User: How does an antibody grip a surface where small nonpolar patches lie among lysines, asparagines and a glutamate? That is the problem at this site on the CRISPR-associated endoribonuclease Cas2.

Target: MKNYNFAYVFYDIGDKESEVGKRRVTKVFKICKKYFLHHQKSVFKGEITPANFIKFESEIKKVTDKNLDTITILRLFRQTDVKEIIIGENDSDKIFL

Starting antibody Fv: VH: QVQLQESGPGLVKPSETLSLTCTVSGFSFEDFEYHWVRQAPGKGLEWLGVIVDDGSAAYNTPFTSRLTISVDTSKNQFSLKLSSVTAADTAVYYCARNDPSDNWHWGQGTLVTVSS VL: EIVLTQSPDFQSVTPKEKVTITCRASQSLIKYLHWYQQKPDQSPKLLIKHISTLMSGIPSRFSGSGSGTDFTLTINSLEAEDAATYYCQQELQFPLTFGQGTKLEIK

This is the structural model for those sequences.
Amino acid sequence: MKNYNFAYVFYDIGDKESEVGKRRVTKVFKICKKYFLHHQKSVFKGEITPANFIKFESEIKKVTDKNLDTITILRLFRQTDVKEIIIGENDSDKIFL
Amino acid sequence: QVQLQESGPGLVKPSETLSLTCTVSGFSFEDFEYHWVRQAPGKGLEWLGVIVDDGSAAYNTPFTSRLTISVDTSKNQFSLKLSSVTAADTAVYYCARNDPSDNWHWGQGTLVTVSS
Amino acid sequence: EIVLTQSPDFQSVTPKEKVTITCRASQSLIKYLHWYQQKPDQSPKLLIKHISTLMSGIPSRFSGSGSGTDFTLTINSLEAEDAATYYCQQELQFPLTFGQGTKLEIK
């Protein structure tokens, strides 16, 4: 049984300039904040339990448009499986398109 | 107030299928994870599995061949079916609900006895 | 799977005394360790989540501490109503697992 306890979430809302797309951006951001820490722009990361990940994935599927949106999730056993390098400023908690 | 209530037959014959339903009161059934946990008489707690409203589930490894958890969102219910039971499956069966903040809520449990 | 080992299995305690129950995990739990109280013929009741967060309605005499693999539940001044079995639970990995339990009785 593979238990991934850390994830990075990247999202790209295809029609984010439309009113419907703007609402999906807001919904996706709100869901991501429930489970993860805002890293930058449309990127979230953090620790997550396997049960919460199942629920997170279910919630994201309900609010995204499979033809317009792309959600990429990198799952890791632990945060230390990745060497993260940040160049420049990081303004987390802003809502991004 | 959230309440979870287990229901089903209290007696099941060996080799048959144990079937239980948990009815969840309140709104927002779709916002939570739903678990089954059992406790043999005088023993500790054993996690069986979890399900969410879209039917996605995970099972404890010893049970993967015998256990099915299912959900009926229109009735605010989730269910357990455990096939080919033996006396070792005699236990109090609990349903439980969890959320992203880990605010666990438990039903009162129902005893299922496997006996000839 | 993550094994949780509690100590002691059983303890008979005089009211007003301080009680300490330990839980040792076979690997680091980060923060995903919870404590439950179970009275006879009742379901488990969540006391403490995430090592040290006391649930609403739980008396302040209960506290949790620890990190990594070693965790402690403390009852600072035991009350008669605290006679129960106590379990630790990990939620870091499937399968979710519980300690074997610690039964507290009143002398």

Advisor: It has to cover the nonpolar atoms while leaving polar groups with partners or water. All structures and binding effects here are inferred by computation, not measured. Numbering is sequential along each chain, and each step is compared with the current lead, initially the starting antibody.

User: Heavy-chain D99 grazes target N52. What does D99Y do?

Advisor: It ranks worse and yields no reliable pose. Tyrosine may fit this loop poorly, though the contacts cannot establish why.

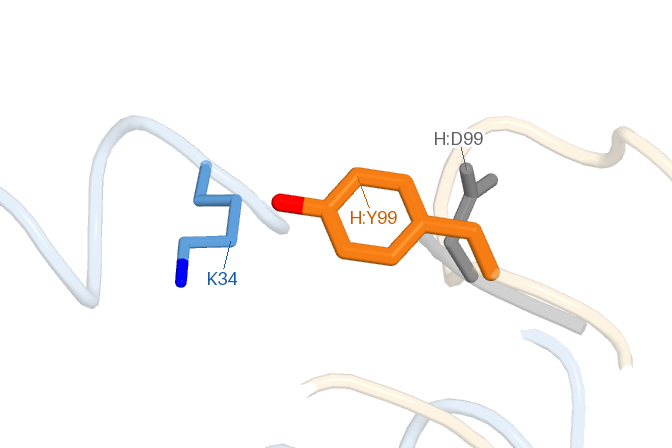
Heavy-chain D99Y near target K34, with the old side chain gray, the new one orange and target residues blue. The close-ups each come from a single predicted structure, whose polar contacts are dashed; the discussion ignores those that don't recur across predictions.

User: What about heavy-chain S56Y with light-chain I30Y? The serine brushes target I54, and the isoleucine rests against target E47.

Advisor: The pair underperforms badly in silico, without a dependable pose. Either ring could crowd the interface.

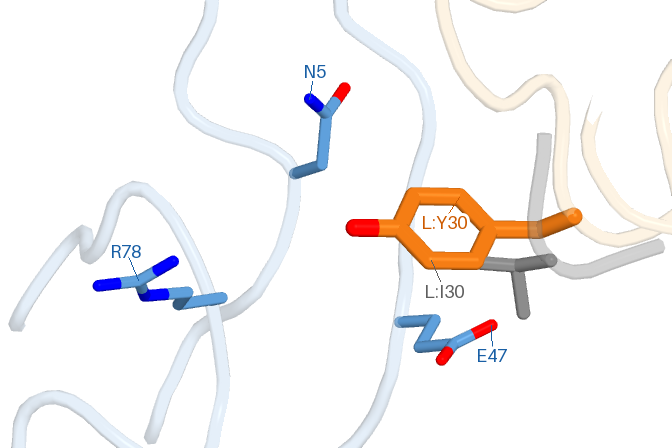
Light-chain I30Y beside target N5, E47 and R78.

User: And heavy-chain H35L/S56V, where the originals lightly touch target A51 and I54, respectively?

Advisor: This ranks far worse, and its placement is uncertain. Either replacement might disturb the neighboring loops.

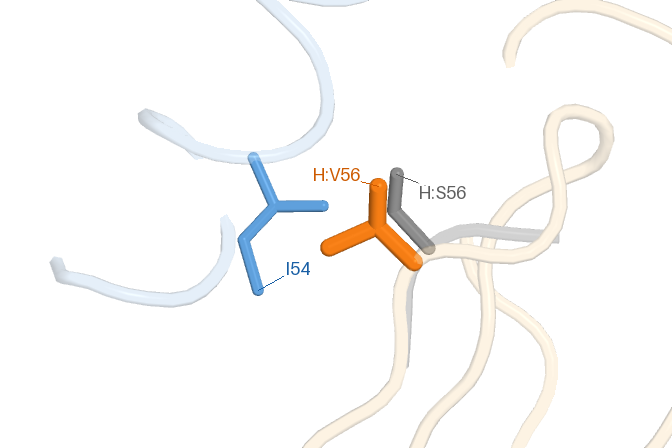
Heavy-chain S56V beside target I54.

User: Heavy-chain E30 has a backbone hydrogen bond to target K55. How does E30D fare?

Advisor: It is predicted to be neutral, so the current lead stays. The bond persists, presumably because it does not depend on side-chain length.

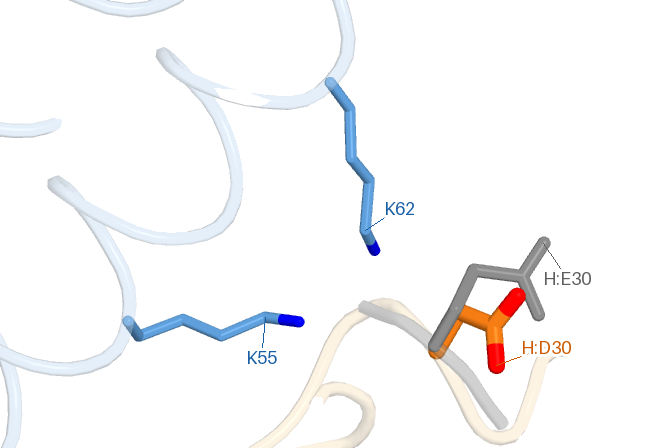
Heavy-chain E30D with target K55 and K62.

User: Heavy-chain V52 lies against target I54 and K55, while heavy-chain D54 hydrogen-bonds to target S58. What follows from V52D/D54S?

Advisor: Binding is predicted to weaken greatly, and no trustworthy pose emerges. Burying a carboxylate against nonpolar atoms is a plausible cost, though D54S may contribute.

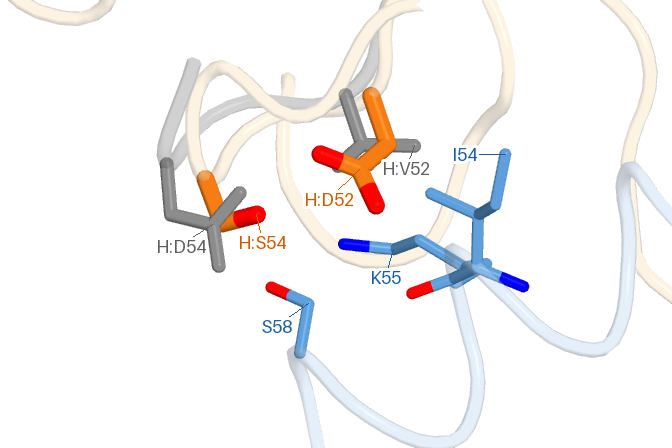
Heavy-chain V52D/D54S overlaid on the earlier pose, with target I54, K55 and S58.

User: Consider light-chain I30S/L92F. The isoleucine contacts target E47, and the leucine meets target N5 through packing and a backbone hydrogen bond.

Advisor: This ranks far better and becomes the current lead. Light-chain S30 hydrogen-bonds to target E47. Light-chain F92 keeps both contacts with target N5 and, along with light-chain Y32, now presses against that glutamate. A hydroxyl for the carboxylate and rings along its carbon stem probably suit it well, but neither replacement can be credited alone.

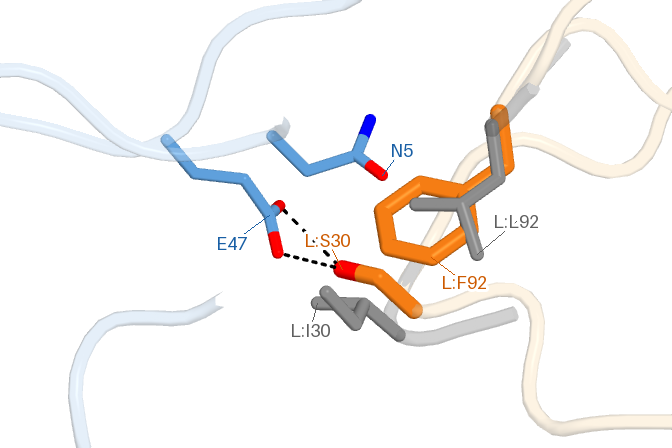
Light-chain I30S/L92F with target N5 and E47.

User: Given that hydrogen bond from light-chain S30 to target E47, what does S30N do?

Advisor: It underperforms in silico. Asparagine makes the bond too, but light-chain Y32 and F92 lose their packing against target E47. Serine's smaller size may let the rings close in.

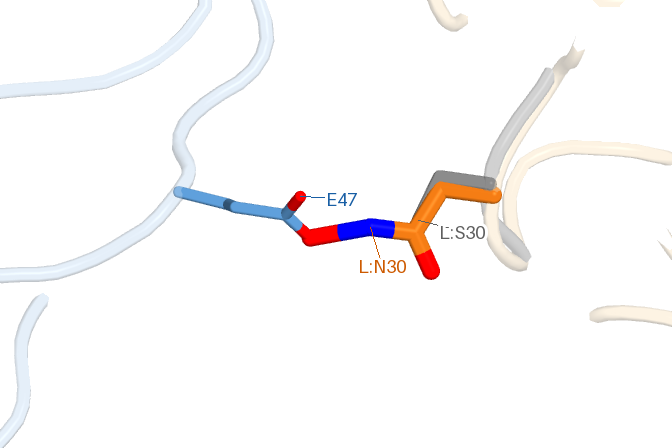
Light-chain S30N beside target E47.

User: Heavy-chain F32D/S56M changes residues that only skim target K55 and I54, respectively. What happens?

Advisor: The prediction is strongly deleterious. The methionine settles against target I54 and E57, but the aspartate hardly engages target K55, and heavy-chain P100 loses its packing with target K34. The phenylalanine may support its loop. Alternatively, heavy-chain position 56 may need to stay small, although none of its replacements comes alone.

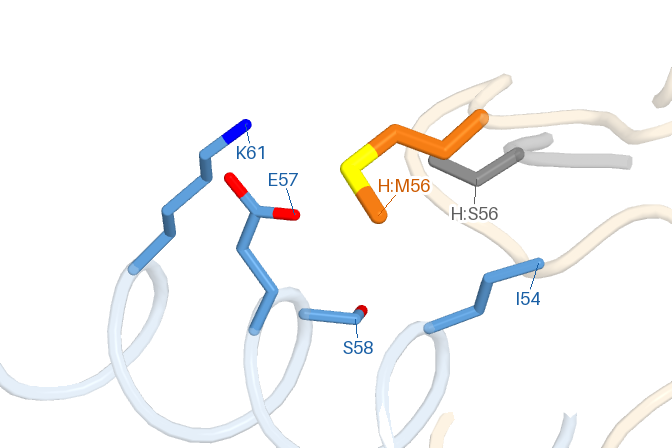
Heavy-chain S56M among target I54, E57, S58 and K61.

User: Light-chain Y32 leans on target E47 and T49. How about Y32M?

Advisor: It ranks far worse and cannot be placed reliably. A flexible methionine probably cannot reproduce the ring's broad, flat surface.

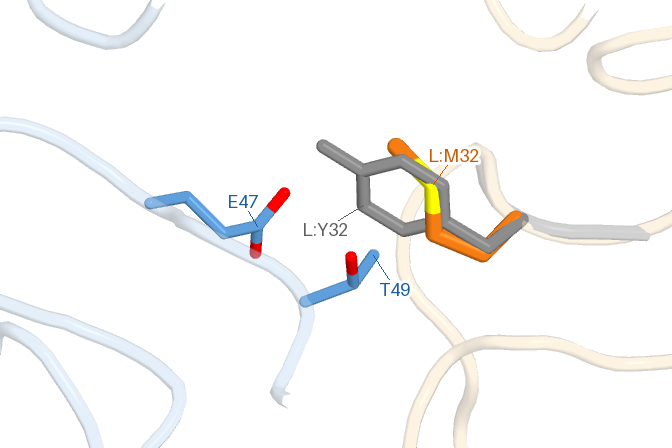
Light-chain Y32M overlaid on the earlier pose, with target E47 and T49.

User: Heavy-chain D31 has only a glancing contact with target K55. What does D31P bring?

Advisor: It is predicted to weaken binding sharply. Proline contacts target E59, and target K55 gains a salt bridge with heavy-chain E33 and a backbone hydrogen bond from heavy-chain D99. However, that lysine loses its bonds to heavy-chain E30 and D53, and heavy-chain E33 releases the backbone of target N52. Proline's rigidity may force a less favorable polar network.

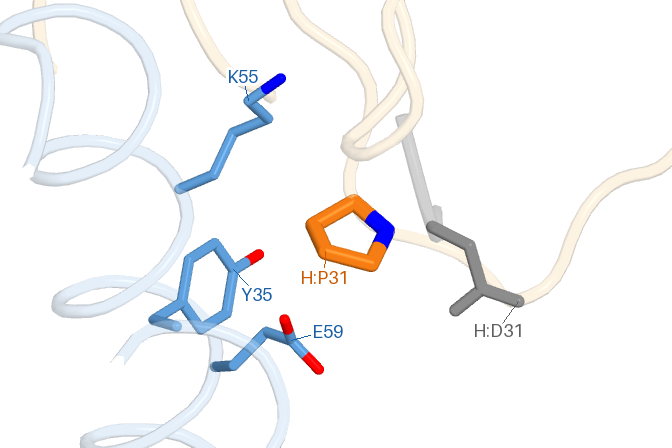
Heavy-chain D31P with target Y35, K55 and E59.

User: What about light-chain E91N/L96I? The glutamate now just brushes target T49 and P50, and the leucine has no persistent target contact.

Advisor: The pair outperforms the current lead in silico and is carried forward. Contacts at both positions are essentially unchanged, so they do not explain it. Removing a partly buried charge or adjusting loop packing might help.

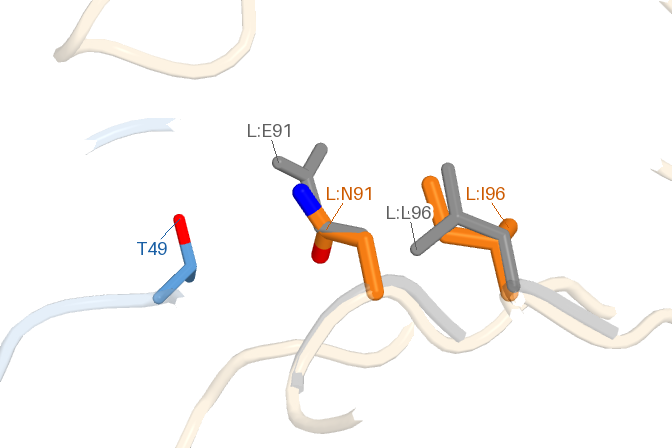
Light-chain E91N/L96I near target T49.

User: Light-chain F94 nestles among target M1, P50, A51 and I54, with a backbone hydrogen bond to target N3. What is expected of F94R?

Advisor: It ranks far worse, with no credible pose. Arginine likely brings an uncompensated charge into this nonpolar patch.

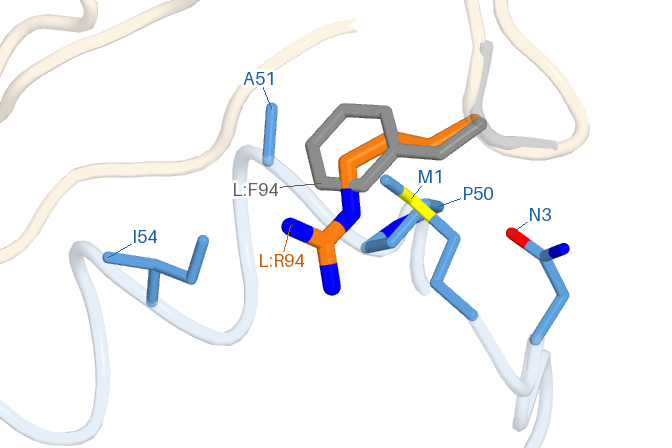
Light-chain F94R overlaid on the earlier pose, with target M1, N3, P50, A51 and I54.

User: Heavy-chain A58 just reaches target I54. How does A58Y compare?

Advisor: It underperforms markedly in silico. Tyrosine still only grazes that isoleucine, while packing is lost between heavy-chain D54 and target S58, and between light-chain F94 and target M1. Its bulk may nudge the partners apart.

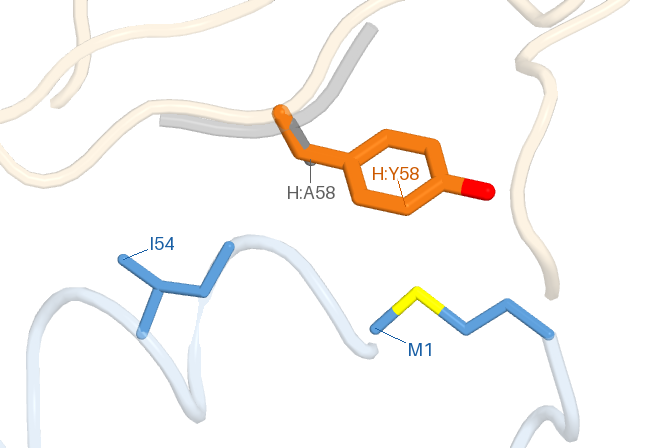
Heavy-chain A58Y near target M1 and I54.

User: And heavy-chain Y59F, where tyrosine skims target M1?

Advisor: The ranking hardly moves, and the current lead stays. Phenylalanine makes the same faint contact, suggesting that the hydroxyl is dispensable. Heavy-chain D54 again loses its packing with target S58, so that loss alone seems tolerable.

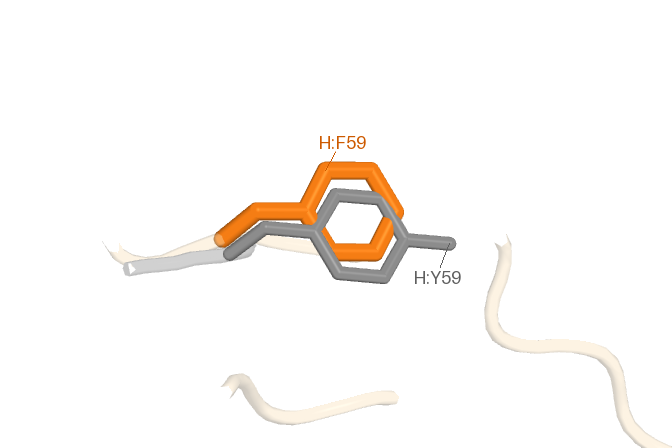
Heavy-chain Y59F, with no target residue close enough to draw.

User: What of heavy-chain E30R/Y59H? The originals provide the backbone bond to target K55 and that faint touch on target M1.

Advisor: The pair is predicted to be neutral and is not kept. Both contacts survive. Tolerating a charge reversal fits with heavy-chain position 30 acting through its backbone.

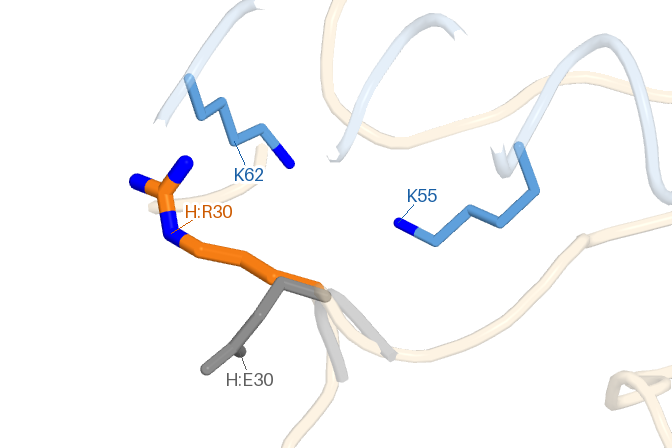
Heavy-chain E30R with target K55 and K62.

User: In the current lead, heavy-chain E33 sits against target A51. What does E33L do?

Advisor: It is predicted to strengthen binding and joins the current lead. Leucine contacts both target A51 and K55, while heavy-chain P100 gains a backbone hydrogen bond to target N52 and loses packing with target K34. A nonpolar side chain probably suits alanine's methyl group and lysine's carbon stem better than a carboxylate does.

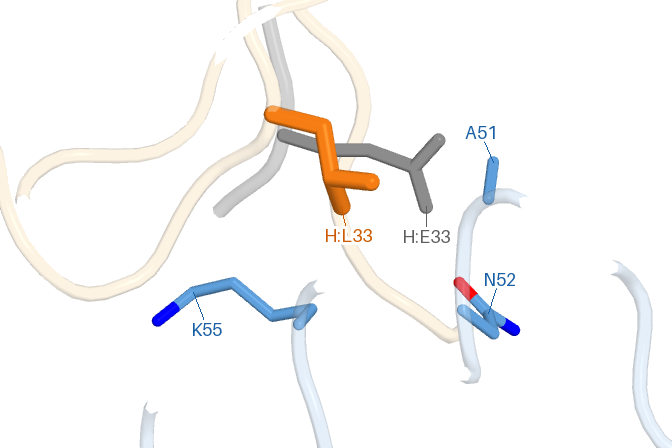
Heavy-chain E33L with target A51, N52 and K55.

User: Take heavy-chain P100I with light-chain F92Y. The proline rests on target Y35, and the phenylalanine on target N5 and E47. Their backbones bond to target N52 and N5, respectively.

Advisor: This ranks about the same, leaving the current lead in place. All those contacts remain, and isoleucine adds packing with target K34 and N52. The extra contact might be offset by losing proline's rigidity.

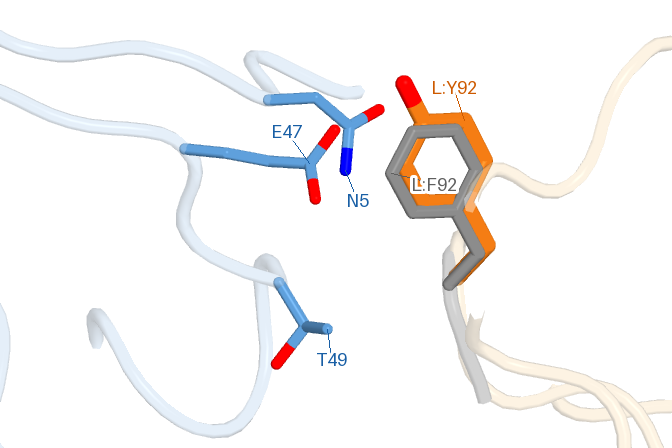
Light-chain F92Y with target N5, E47 and T49.

User: How about heavy-chain E30W with light-chain P95L? The glutamate has its backbone bond to target K55, and the proline brushes target M1.

Advisor: Together they are predicted to be strongly deleterious. The backbone bond holds, but leucine has no stable target contact, and heavy-chain D54 loses packing with target S58. Since heavy-chain position 30 tolerates other replacements, losing a loop-shaping proline is a reasonable suspect, though tryptophan's bulk cannot be excluded.

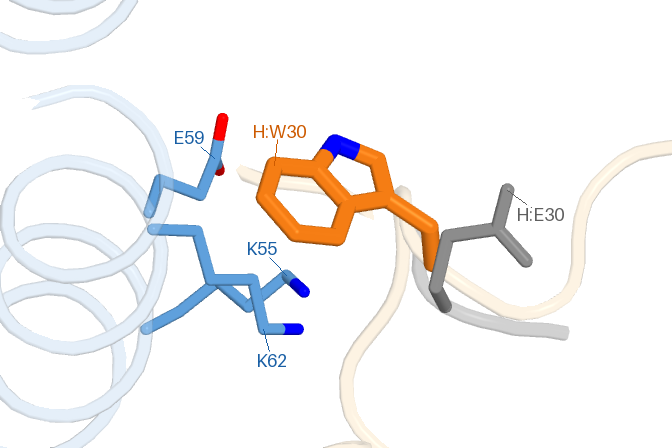
Heavy-chain E30W with target K55, E59 and K62.

User: Which design ranks best overall?

Advisor: The one combining heavy-chain E33L with light-chain I30S/E91N/L92F/L96I. It ranks far better than the start and has a confidently predicted interface.

Its sequence: VH: QVQLQESGPGLVKPSETLSLTCTVSGFSFEDFLYHWVRQAPGKGLEWLGVIVDDGSAAYNTPFTSRLTISVDTSKNQFSLKLSSVTAADTAVYYCARNDPSDNWHWGQGTLVTVSS VL: EIVLTQSPDFQSVTPKEKVTITCRASQSLSKYLHWYQQKPDQSPKLLIKHISTLMSGIPSRFSGSGSGTDFTLTINSLEAEDAATYYCQQNFQFPITFGQGTKLEIK

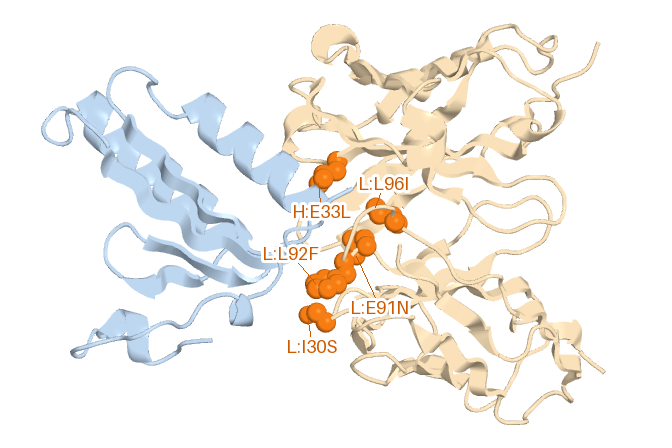
The whole final complex, with the target pale blue, the binder pale orange and side chains that differ from the start as orange spheres.

User: So what does this target want from a binder?

Advisor: The predictions favor nonpolar cover for target M1, P50, A51, I54 and the stem of K55, supplied by light-chain F94 and heavy-chain L33 and V52. Around target N5, E47 and T49, they favor aromatic rings at light-chain positions 32 and 92, with a small hydrogen-bond donor at light-chain position 30. Light-chain N91 and I96 are favored as a pair, for unclear reasons.

The best model also retains salt bridges from heavy-chain D53 to target K55 and K62, and a hydrogen bond from heavy-chain D54 to target S58. Backbone bonds from heavy-chain positions 30 and 100 appear to leave some freedom of side chain.

The predictions argue against charge on the nonpolar patch, bulk at heavy-chain position 58 and proline at heavy-chain position 31. Paired replacements suggest, less firmly, keeping heavy-chain S56 small and preserving heavy-chain F32 and H35 and light-chain P95.